The surface that the nanobody covers on this target, the cytochrome c oxidase copper chaperone from Agaricomycotina, is mostly helical. It comprises a helix rich in charged residues, the loop that follows it, parts of the next helical stretch and the end of the chain.

Target sequence: MSVVAKAGAPAAESCPMPAKNPLNPQGLKPCCACPQTKSERDDCFLRYDPSEAPSKCADVLQKHIACMRSYGFDV

Starting nanobody (VHH) sequence: QVQLVESGGGLVQPGGSLRLSCAASGFTFEEYMMYWVRQAPGKGPEWLSHMVDSSDYTKYTDSVKGRFTISRDNAKNTLYLQMNSLKPDDTAVYYCVAFNLFHPELKYWGQGTQVTVSS

Co-folded model of the target and the binder:
Amino acid sequence: MSVVAKAGAPAAESCPMPAKNPLNPQGLKPCCACPQTKSERDDCFLRYDPSEAPSKCADVLQKHIACMRSYGFDV
Amino acid sequence: QVQLVESGGGLVQPGGSLRLSCAASGFTFEEYMMYWVRQAPGKGPEWLSHMVDSSDYTKYTDSVKGRFTISRDNAKNTLYLQMNSLKPDDTAVYYCVAFNLFHPELKYWGQGTQVTVSS
Repeated sequence: MSVVAKAGAPAAESCPMPAKNPLNPQGLKPCCACPQTKSERDDCFLRYDPSEAPSKCADVLQKHIACMRSYGFDV
Repeated sequence: QVQLVESGGGLVQPGGSLRLSCAASGFTFEEYMMYWVRQAPGKGPEWLSHMVDSSDYTKYTDSVKGRFTISRDNAKNTLYLQMNSLKPDDTAVYYCVAFNLFHPELKYWGQGTQVTVSS
């Protein structure tokens, strides 16, 4: 049985992970693809209140988004 | 489609305990940072506790540290707040808040659950 993997949404209840792609041949999950930038984002978001965190953590968030996009995640 | 529904509030005596639940639906629970916030009458919101996606990243404000415990069950898409040693000063509406970790402008609030601590 051949499987053609496309970016497609399974049922909403399962909240799909991004499909495997050439930028992510190992099939890393979003939680695992960019651990360094994820840690920096999470540490910053823990430091600031939710009203402040989006502005105070904008730079570290953009670095994590860029890393995730380099793996083909649609973030 | 996103929903956050708090439950478990009520009237309790000082020194008592309550456990609040926040049932989440309509989003990938692990992509959201979850918060508990309360608002007492005549006061601004107080951010009590939060946790990032899975486990090791929890934080508490000083006023509740040691008395309140945040936890989440990702299989049930549910956030919890265990409240022990309740004081009259804990009387407030308690809200569950979710922030998308990649798009933090996307935030959702529940309707709130009233907690009243009184003799």

Residues are numbered sequentially along each chain rather than by an antibody convention, and all substitutions are in the binder. The structures and binding changes described here are computational predictions, not experimental observations. Each trial modifies the current lead, initially the starting design, and is compared with it.

## Trial 1: Y57F/F102L

Binder Y57 lies in CDR2 and F102 in CDR3; neither has assignable contacts, because the starting design cannot be placed reliably on the target. The Y57F/F102L variant's affinity is estimated to be lower than that of the starting design. Its placement is equally uncertain, so no structural explanation is available, and the pair is dropped.

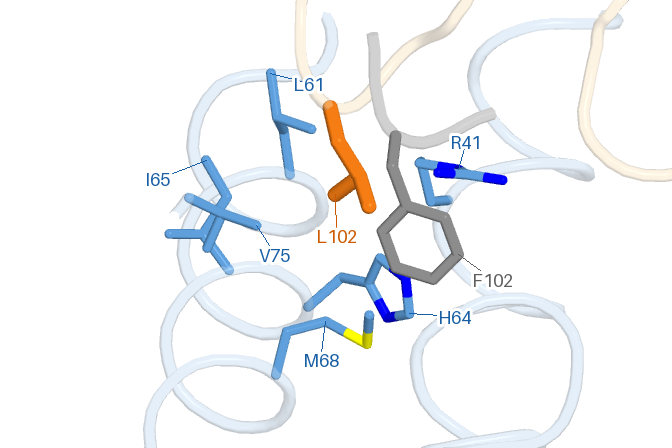
F102L near target R41, L61, H64, I65, M68 and V75, with the old side chain gray, the new one orange and target residues blue. In every panel, a dashed line is a polar contact in that particular model; the text counts only contacts that most of the models share.

## Trial 2: Y57K/F99Q

This trial replaces binder Y57 and CDR3 residue F99, both still without defined partners. The predicted effect on binding is strongly favorable, and the variant becomes the current lead. A credible complex now emerges, in which K57 forms a salt bridge with target D43 and Q99 grazes target P50 and P54. A lysine plausibly suits this acidic stretch of helix, although either substitution could be responsible.

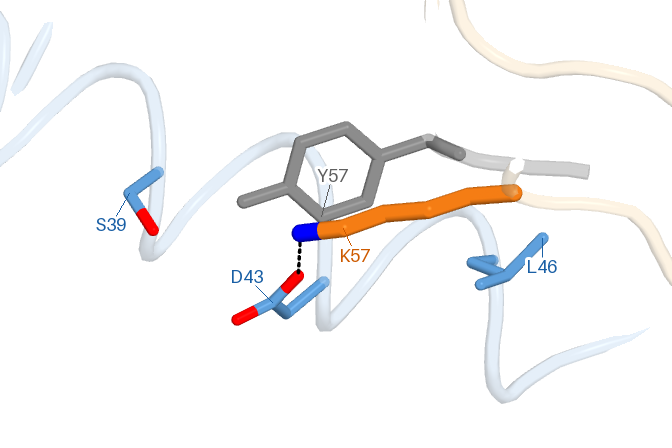
Y57K with target S39, D43 and L46.

## Trial 3: T58V/L101P

Binder T58 (CDR2) brushes target L46, while L101 (CDR3) rests against target R41 and F45. The modelled consequence of T58V/L101P is roughly preserved binding, and the lead is unchanged. V58 remains peripheral. P101 makes a backbone hydrogen bond to target R41, which may offset the loss of the leucine's packing and of binder V52's contact with target F45.

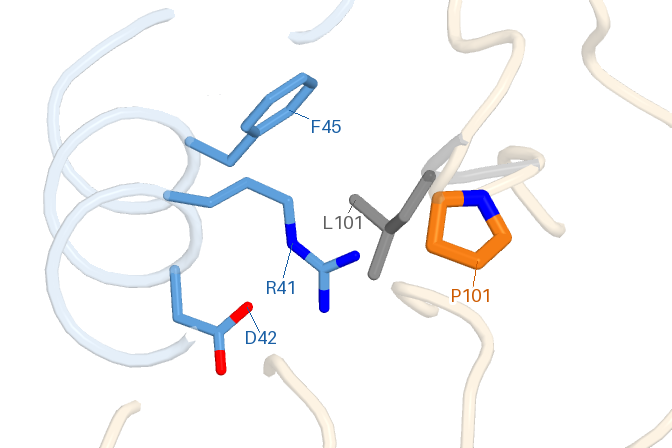
L101P with target R41, D42 and F45.

## Trial 4: V52N/D53V

In CDR2, V52 lies against target D42, F45 and L46, and D53 pairs with target K38 while sitting near the like-charged D42. V52N/D53V can be regarded as neutral for predicted binding and is not retained. N52 hydrogen-bonds to target D42, V53 has no stable partner, and binder S54 picks up a hydrogen bond to target K38. New polar contacts and relief of repulsion may compensate for the lost salt bridge.

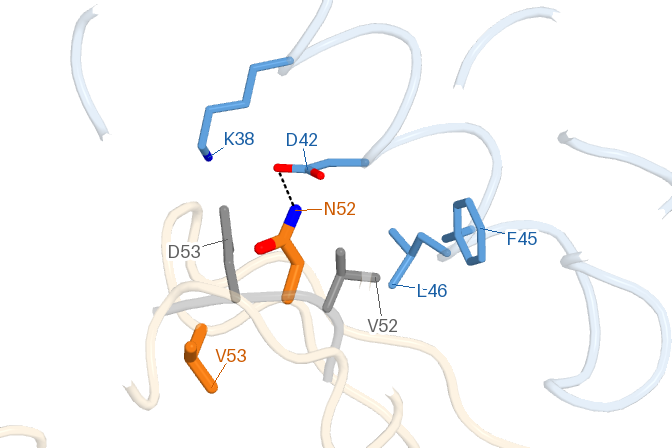
V52N and D53V with target K38, D42, F45 and L46.

## Trial 5: K59L/Q99M/F102T

Binder K59 (CDR2) leans on target L46 and hydrogen-bonds to the backbone of R47. Binder Q99 is marginal, whereas F102 nestles among target H64, I65, M68 and V75. Judged against the current lead, the computed effect is a large reduction in binding. L59 touches target R47 without the hydrogen bond, M99 meets target F45 and P54, and T102 reaches only I65 and V75. Poorer filling of that largely hydrophobic patch is a likely contributor, though not an isolated one.

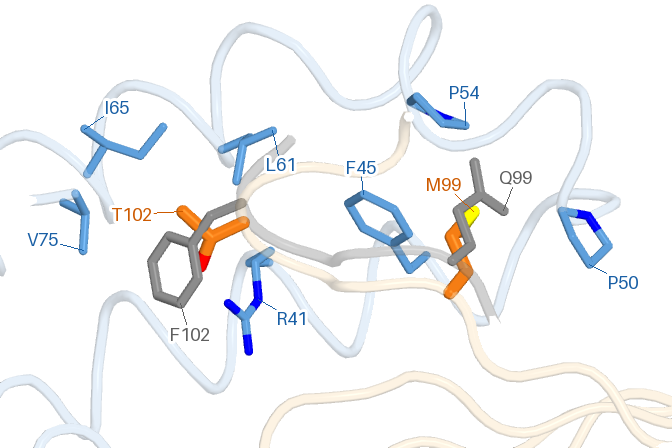
F102T and Q99M with target R41, F45, P50, P54, L61, I65 and V75.

## Trial 6: D53E/Q99H

Binder D53 bridges to target K38, and Q99 skims target P50 and P54. The D53E/Q99H variant is predicted to bind far less strongly than the current lead. E53 keeps both the salt bridge and the unfavorable proximity to target D42, and H99 settles against target P54. However, binder V52 and P104 lose target F45, and binder H50 loses its hydrogen bond to the target's L46 backbone. The larger side chains may disturb the overall fit.

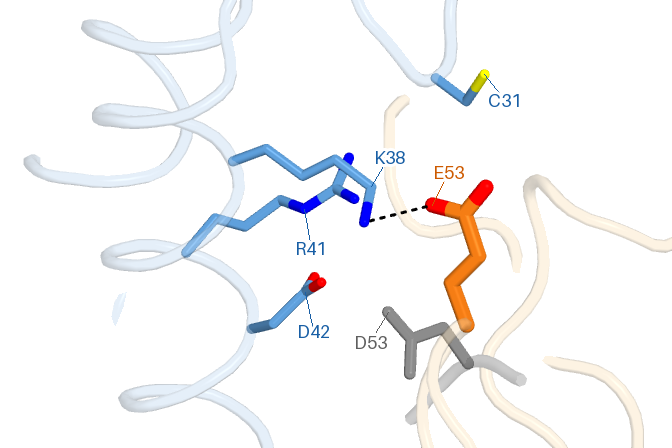
D53E with target C31, K38, R41 and D42.

## Trial 7: M33V

Binder M33, in CDR1, contacts target F45 and P50. The M33V variant's affinity is estimated to be close to that of the current lead, which stays in place. Valine keeps the F45 contact while binder Q99 takes over at P50, suggesting that a smaller hydrophobic residue suffices here.

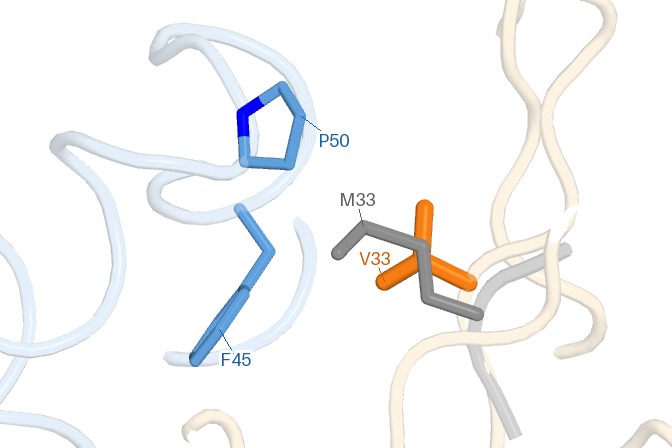
M33V with target F45 and P50.

## Trial 8: Y35I/L101F

Binder Y35 (CDR1) sits against target P50, and L101 against target R41 and F45. The predicted effect of Y35I/L101F on binding is severely detrimental. Both new residues keep these partners, but the supporting contacts lost in trial 6 disappear again. Crowding by F101 beside target F45, or loss of the ring at binder position 35, could be responsible.

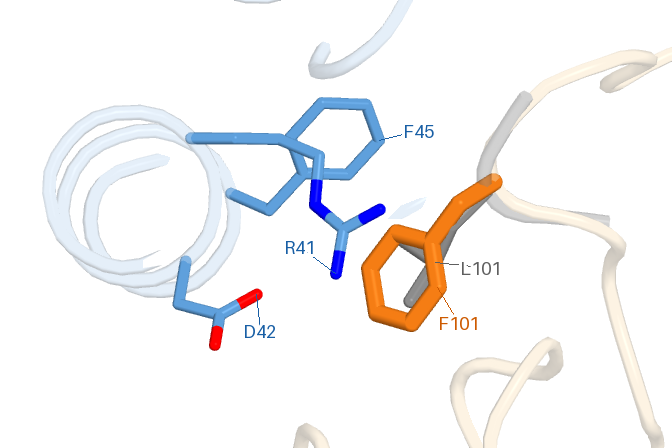
L101F with target R41, D42 and F45.

## Trial 9: S54D

Binder S54, in CDR2, has no persistent contact with the target. In the model, S54D leaves binding essentially preserved, and it is not adopted. The aspartate also lacks a partner, which probably explains why the added charge matters little.

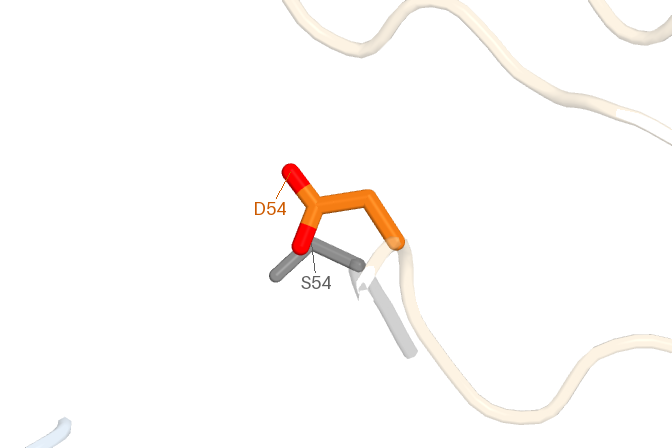
S54D, with no target residue close enough to be drawn.

## Trial 10: D53T/F102E

Binder D53 pairs with target K38, and F102 covers the patch around target I65 and M68. D53T/F102E amounts to a major downgrade in predicted binding. T53 makes no lasting contact, and E102 abandons the patch for a salt bridge with target R41. Since trial 4 tolerates losing the aspartate, albeit in a different context, suspicion falls mainly on replacing the hydrophobic ring with a charge.

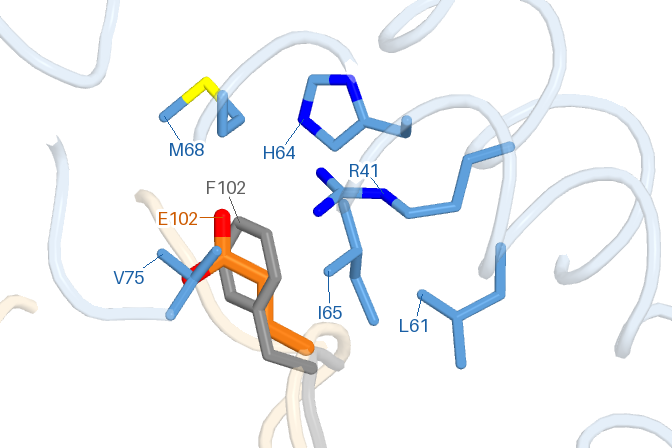
F102E with target R41, L61, H64, I65, M68 and V75.

## Trial 11: L101Q/F102S/P104Q

These substitutions all fall in CDR3, where L101 meets target R41 and F45, F102 occupies its patch, and P104 fits against target F45, P54 and L61. Relative to the current lead, computed binding is greatly reduced. The variant can no longer be positioned with confidence. Making these residues polar together probably removes the loop's hydrophobic anchorage.

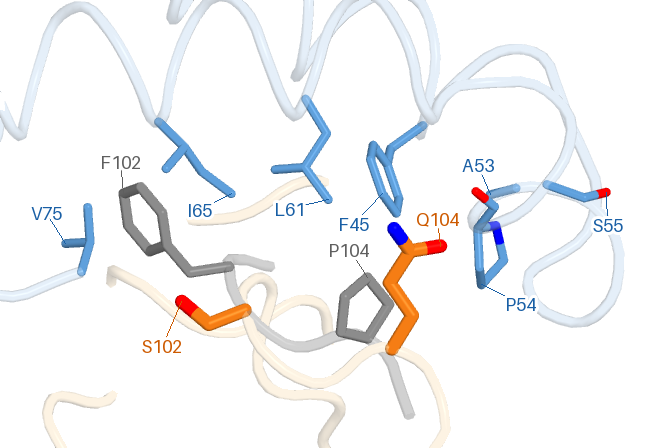
F102S and P104Q laid onto the earlier design's pose, with target F45, A53, P54, S55, L61, I65 and V75.

## Trial 12: T58N/F102W

Binder T58 is at the edge of target L46, and F102 lies against target H64, I65, M68 and V75. The T58N/F102W variant is expected to bind less strongly than the current lead. Both replacements keep their partners, but binder V52 loses target F45 and binder K59 loses its packing with L46, despite some gains elsewhere. With position 58 so peripheral, the bulkier tryptophan may be shifting the binder.

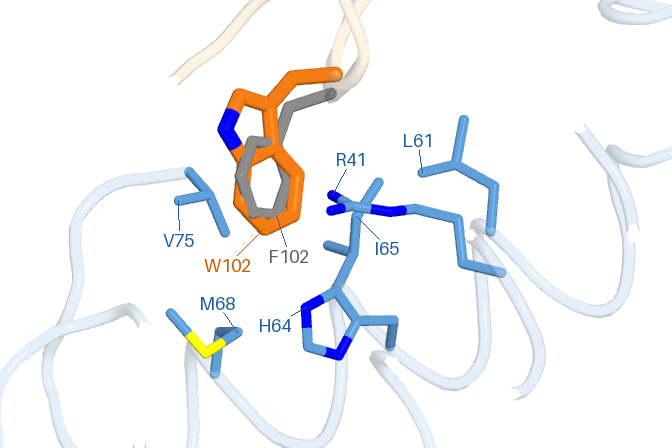
F102W with target R41, L61, H64, I65, M68 and V75.

## Trial 13: V52I

Binder V52 faces target D42, F45 and L46. The V52I variant's affinity is estimated to be higher than that of the current lead, which it replaces. Isoleucine keeps the same partners, and its extra methylene group probably fills the space against the helix more completely. The predicted gain comes even though binder F102 loses contact with target I65.

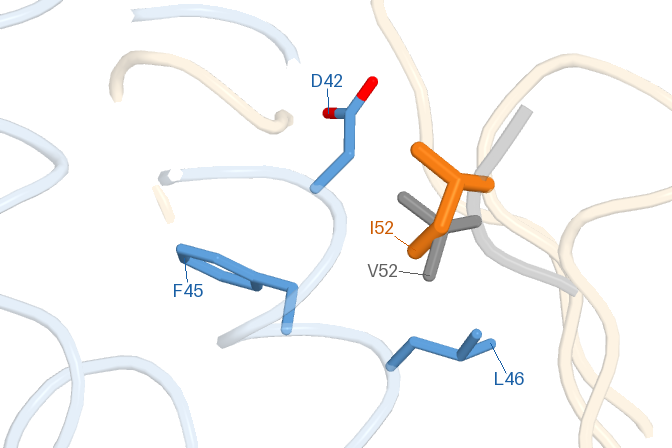
V52I with target D42, F45 and L46.

## Trial 14: D53E/L101F

In the new lead, binder D53 still pairs with target K38, and L101 still meets target R41 and F45. The modelled effect of D53E/L101F on binding is highly detrimental. The immediate contacts survive and others appear, but binder H50 and K59 loosen their hold on target L46, and binder P104 loses F45. Both substitutions also feature in earlier large losses, which suggests limited room, although neither is tested alone.

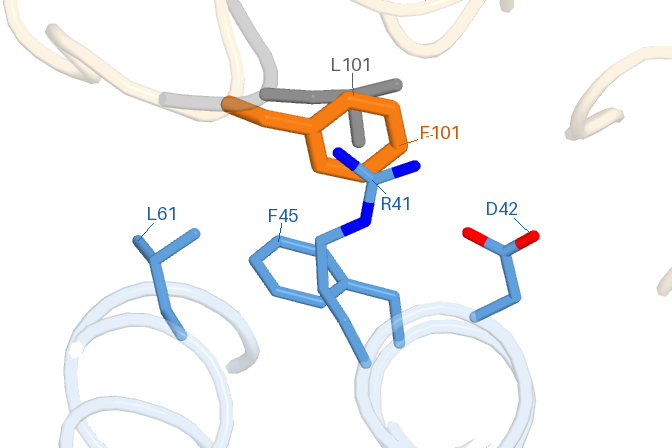
L101F with target R41, D42, F45 and L61.

## Trial 15: K57Q/F102Q/P104Y

Binder K57 now only skirts target D42 and L46. Binder F102 contacts target H64, M68 and V75, and P104 contacts target F45, P54 and L61. The predicted consequence of K57Q/F102Q/P104Y is greatly weakened binding. No dependable binding geometry remains, as in trial 11, which also alters both CDR3 positions. Their disruption is a plausible cause, and loss of the lysine's charge may add to it.

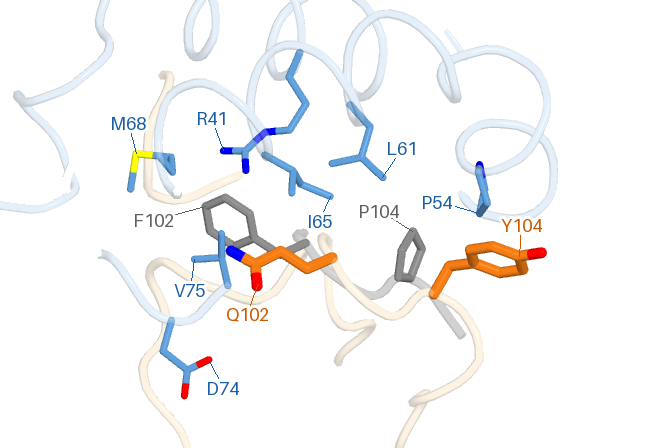
F102Q and P104Y laid onto the earlier design's pose, with target R41, P54, L61, I65, M68, D74 and V75.

## Trial 16: Y35F/H50S/S55D

Binder Y35 touches target P50. In CDR2, H50 hydrogen-bonds to the backbone of target F45 and L46 and presses against L46 and P50, while S55 has no steady partner. Y35F/H50S/S55D is an upgrade in predicted binding and becomes the current lead.

F35 retains target P50, S50 only grazes L46, and D55 remains free. Binder M33 and K57 now lie against target L46, and K59 hydrogen-bonds to its backbone, although M33 leaves P50 and I52 leaves F45. Smaller side chains may let the neighbors settle around L46, but the individual contributions are unresolved.

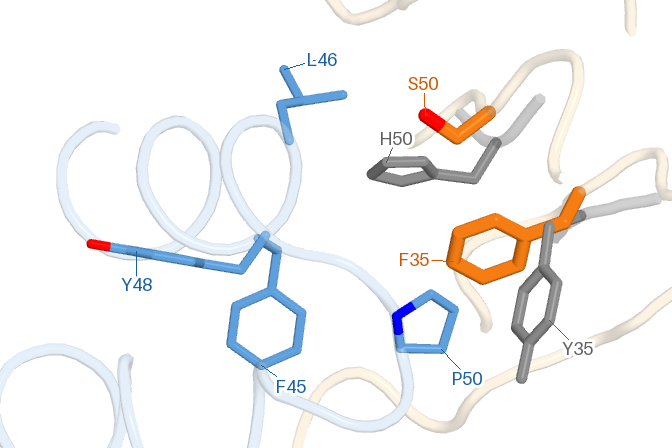
H50S and Y35F with target F45, L46, Y48 and P50.

## Trial 17: N100H/K107V

In CDR3, N100 makes glancing contact with target F45, and K107 with target P50. Judged against the current lead, computed binding improves, and both substitutions are carried forward. H100 stays marginal, but V107 lies against target P50, and binder framework residue W47 gains target D49. Binder K57 trades its salt bridge with target D42 for one with D43, hydrogen-bonds to S39 and escapes the like-charged K38. Nonpolar cover for the proline and a better-placed lysine may both help.

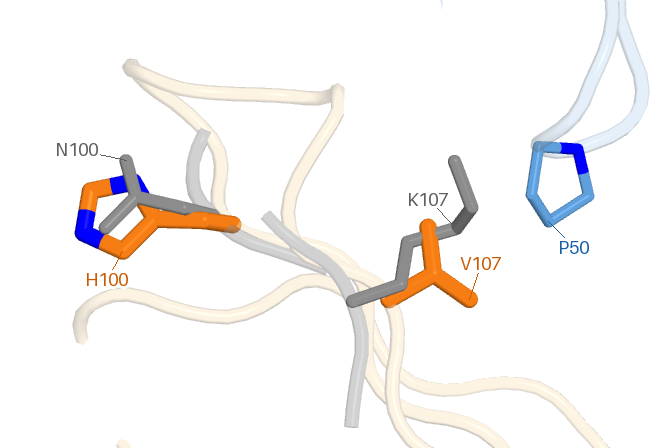
K107V and N100H with target P50.

## Trial 18: P104F

Binder P104 sits against target F45, P54 and L61. The P104F variant is predicted to bind much less strongly than the current lead and is set aside. Phenylalanine reaches the same residues, but binder M33 loses target L46, W47 loses D49, and K59 loses its hydrogen bond to the R47 backbone. This single substitution suggests that hydrophobicity is insufficient here, and that proline's compactness or its constraint on the loop matters.

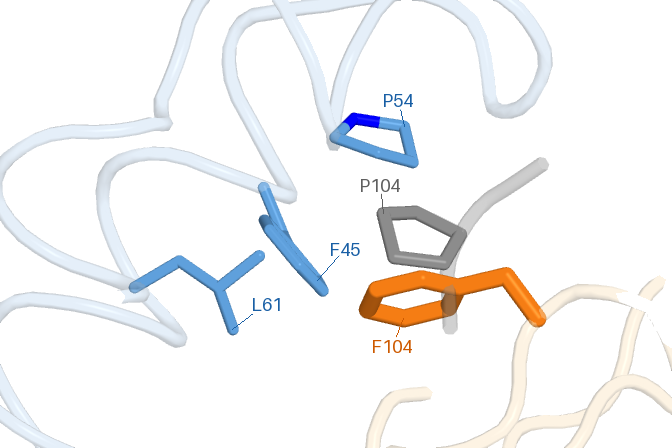
P104F with target F45, P54 and L61.

## Trial 19: F35Y/Q99E

Binder F35 and Q99 both contact target P50, and Q99 also hydrogen-bonds to its backbone. The F35Y/Q99E variant's affinity is estimated to be lower than that of the current lead, so it is not kept. Both residues still touch P50, but the hydrogen bond is lost, as expected because a charged glutamate cannot donate one to a carbonyl. The nearby target D49 may also repel it, and the restored tyrosine hydroxyl could contribute.

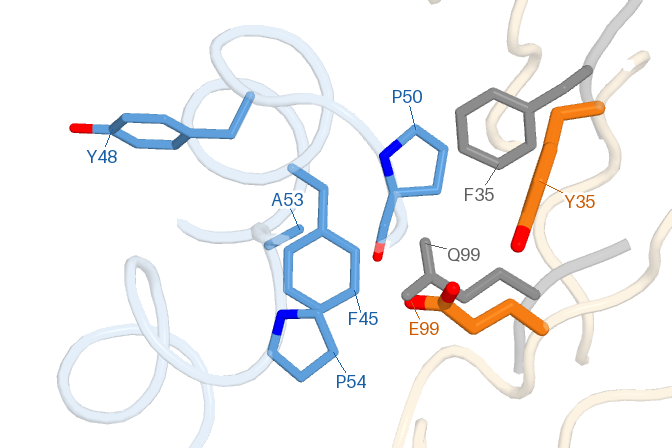
Q99E and F35Y with target F45, Y48, P50, A53 and P54.

## What the predictions favor

The best design overall is that of trial 17, which carries Y35F/H50S/V52I/S55D/Y57K/F99Q/N100H/K107V. It has a confidently modelled interface and is predicted to bind far better than the starting design.

Final sequence: QVQLVESGGGLVQPGGSLRLSCAASGFTFEEYMMFWVRQAPGKGPEWLSSMIDSDDKTKYTDSVKGRFTISRDNAKNTLYLQMNSLKPDDTAVYYCVAQHLFHPELVYWGQGTQVTVSS

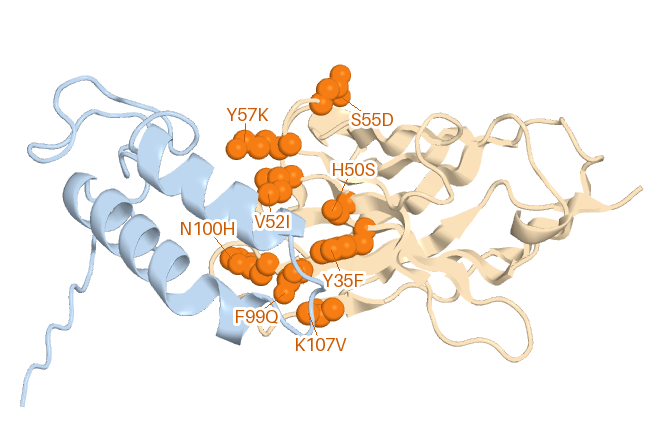
The final complex, with the target pale blue, the binder pale orange and side chains that differ from the start shown as orange spheres.

The predictions favor a closely fitted hydrophobic CDR3, with leucine at binder position 101 against target R41 and F45, phenylalanine at 102 against H64, I65, M68 and V75, and proline at 104 against F45, P54 and L61. Target L46 is best served by isoleucine at binder position 52, supported by M33. Target P50 is covered by binder F35, W47 and V107, with Q99 donating a hydrogen bond to its backbone.

Around this core, the models favor lysine at binder position 57 for target S39 and D43, and retain K59 for the backbone of L46 and R47. The salt bridge from binder D53 to target K38 appears replaceable, and positions 33 and 54 tolerate the single substitutions tried.

The clearest change to avoid is a bulky ring at binder position 104. On evidence from combined substitutions, the predictions also disfavor polar residues or tryptophan at 102, phenylalanine at 101, and glutamate at 53 or 99. A larger side chain can keep its own partners while costing contacts elsewhere, so the fit of the whole interface is the better guide.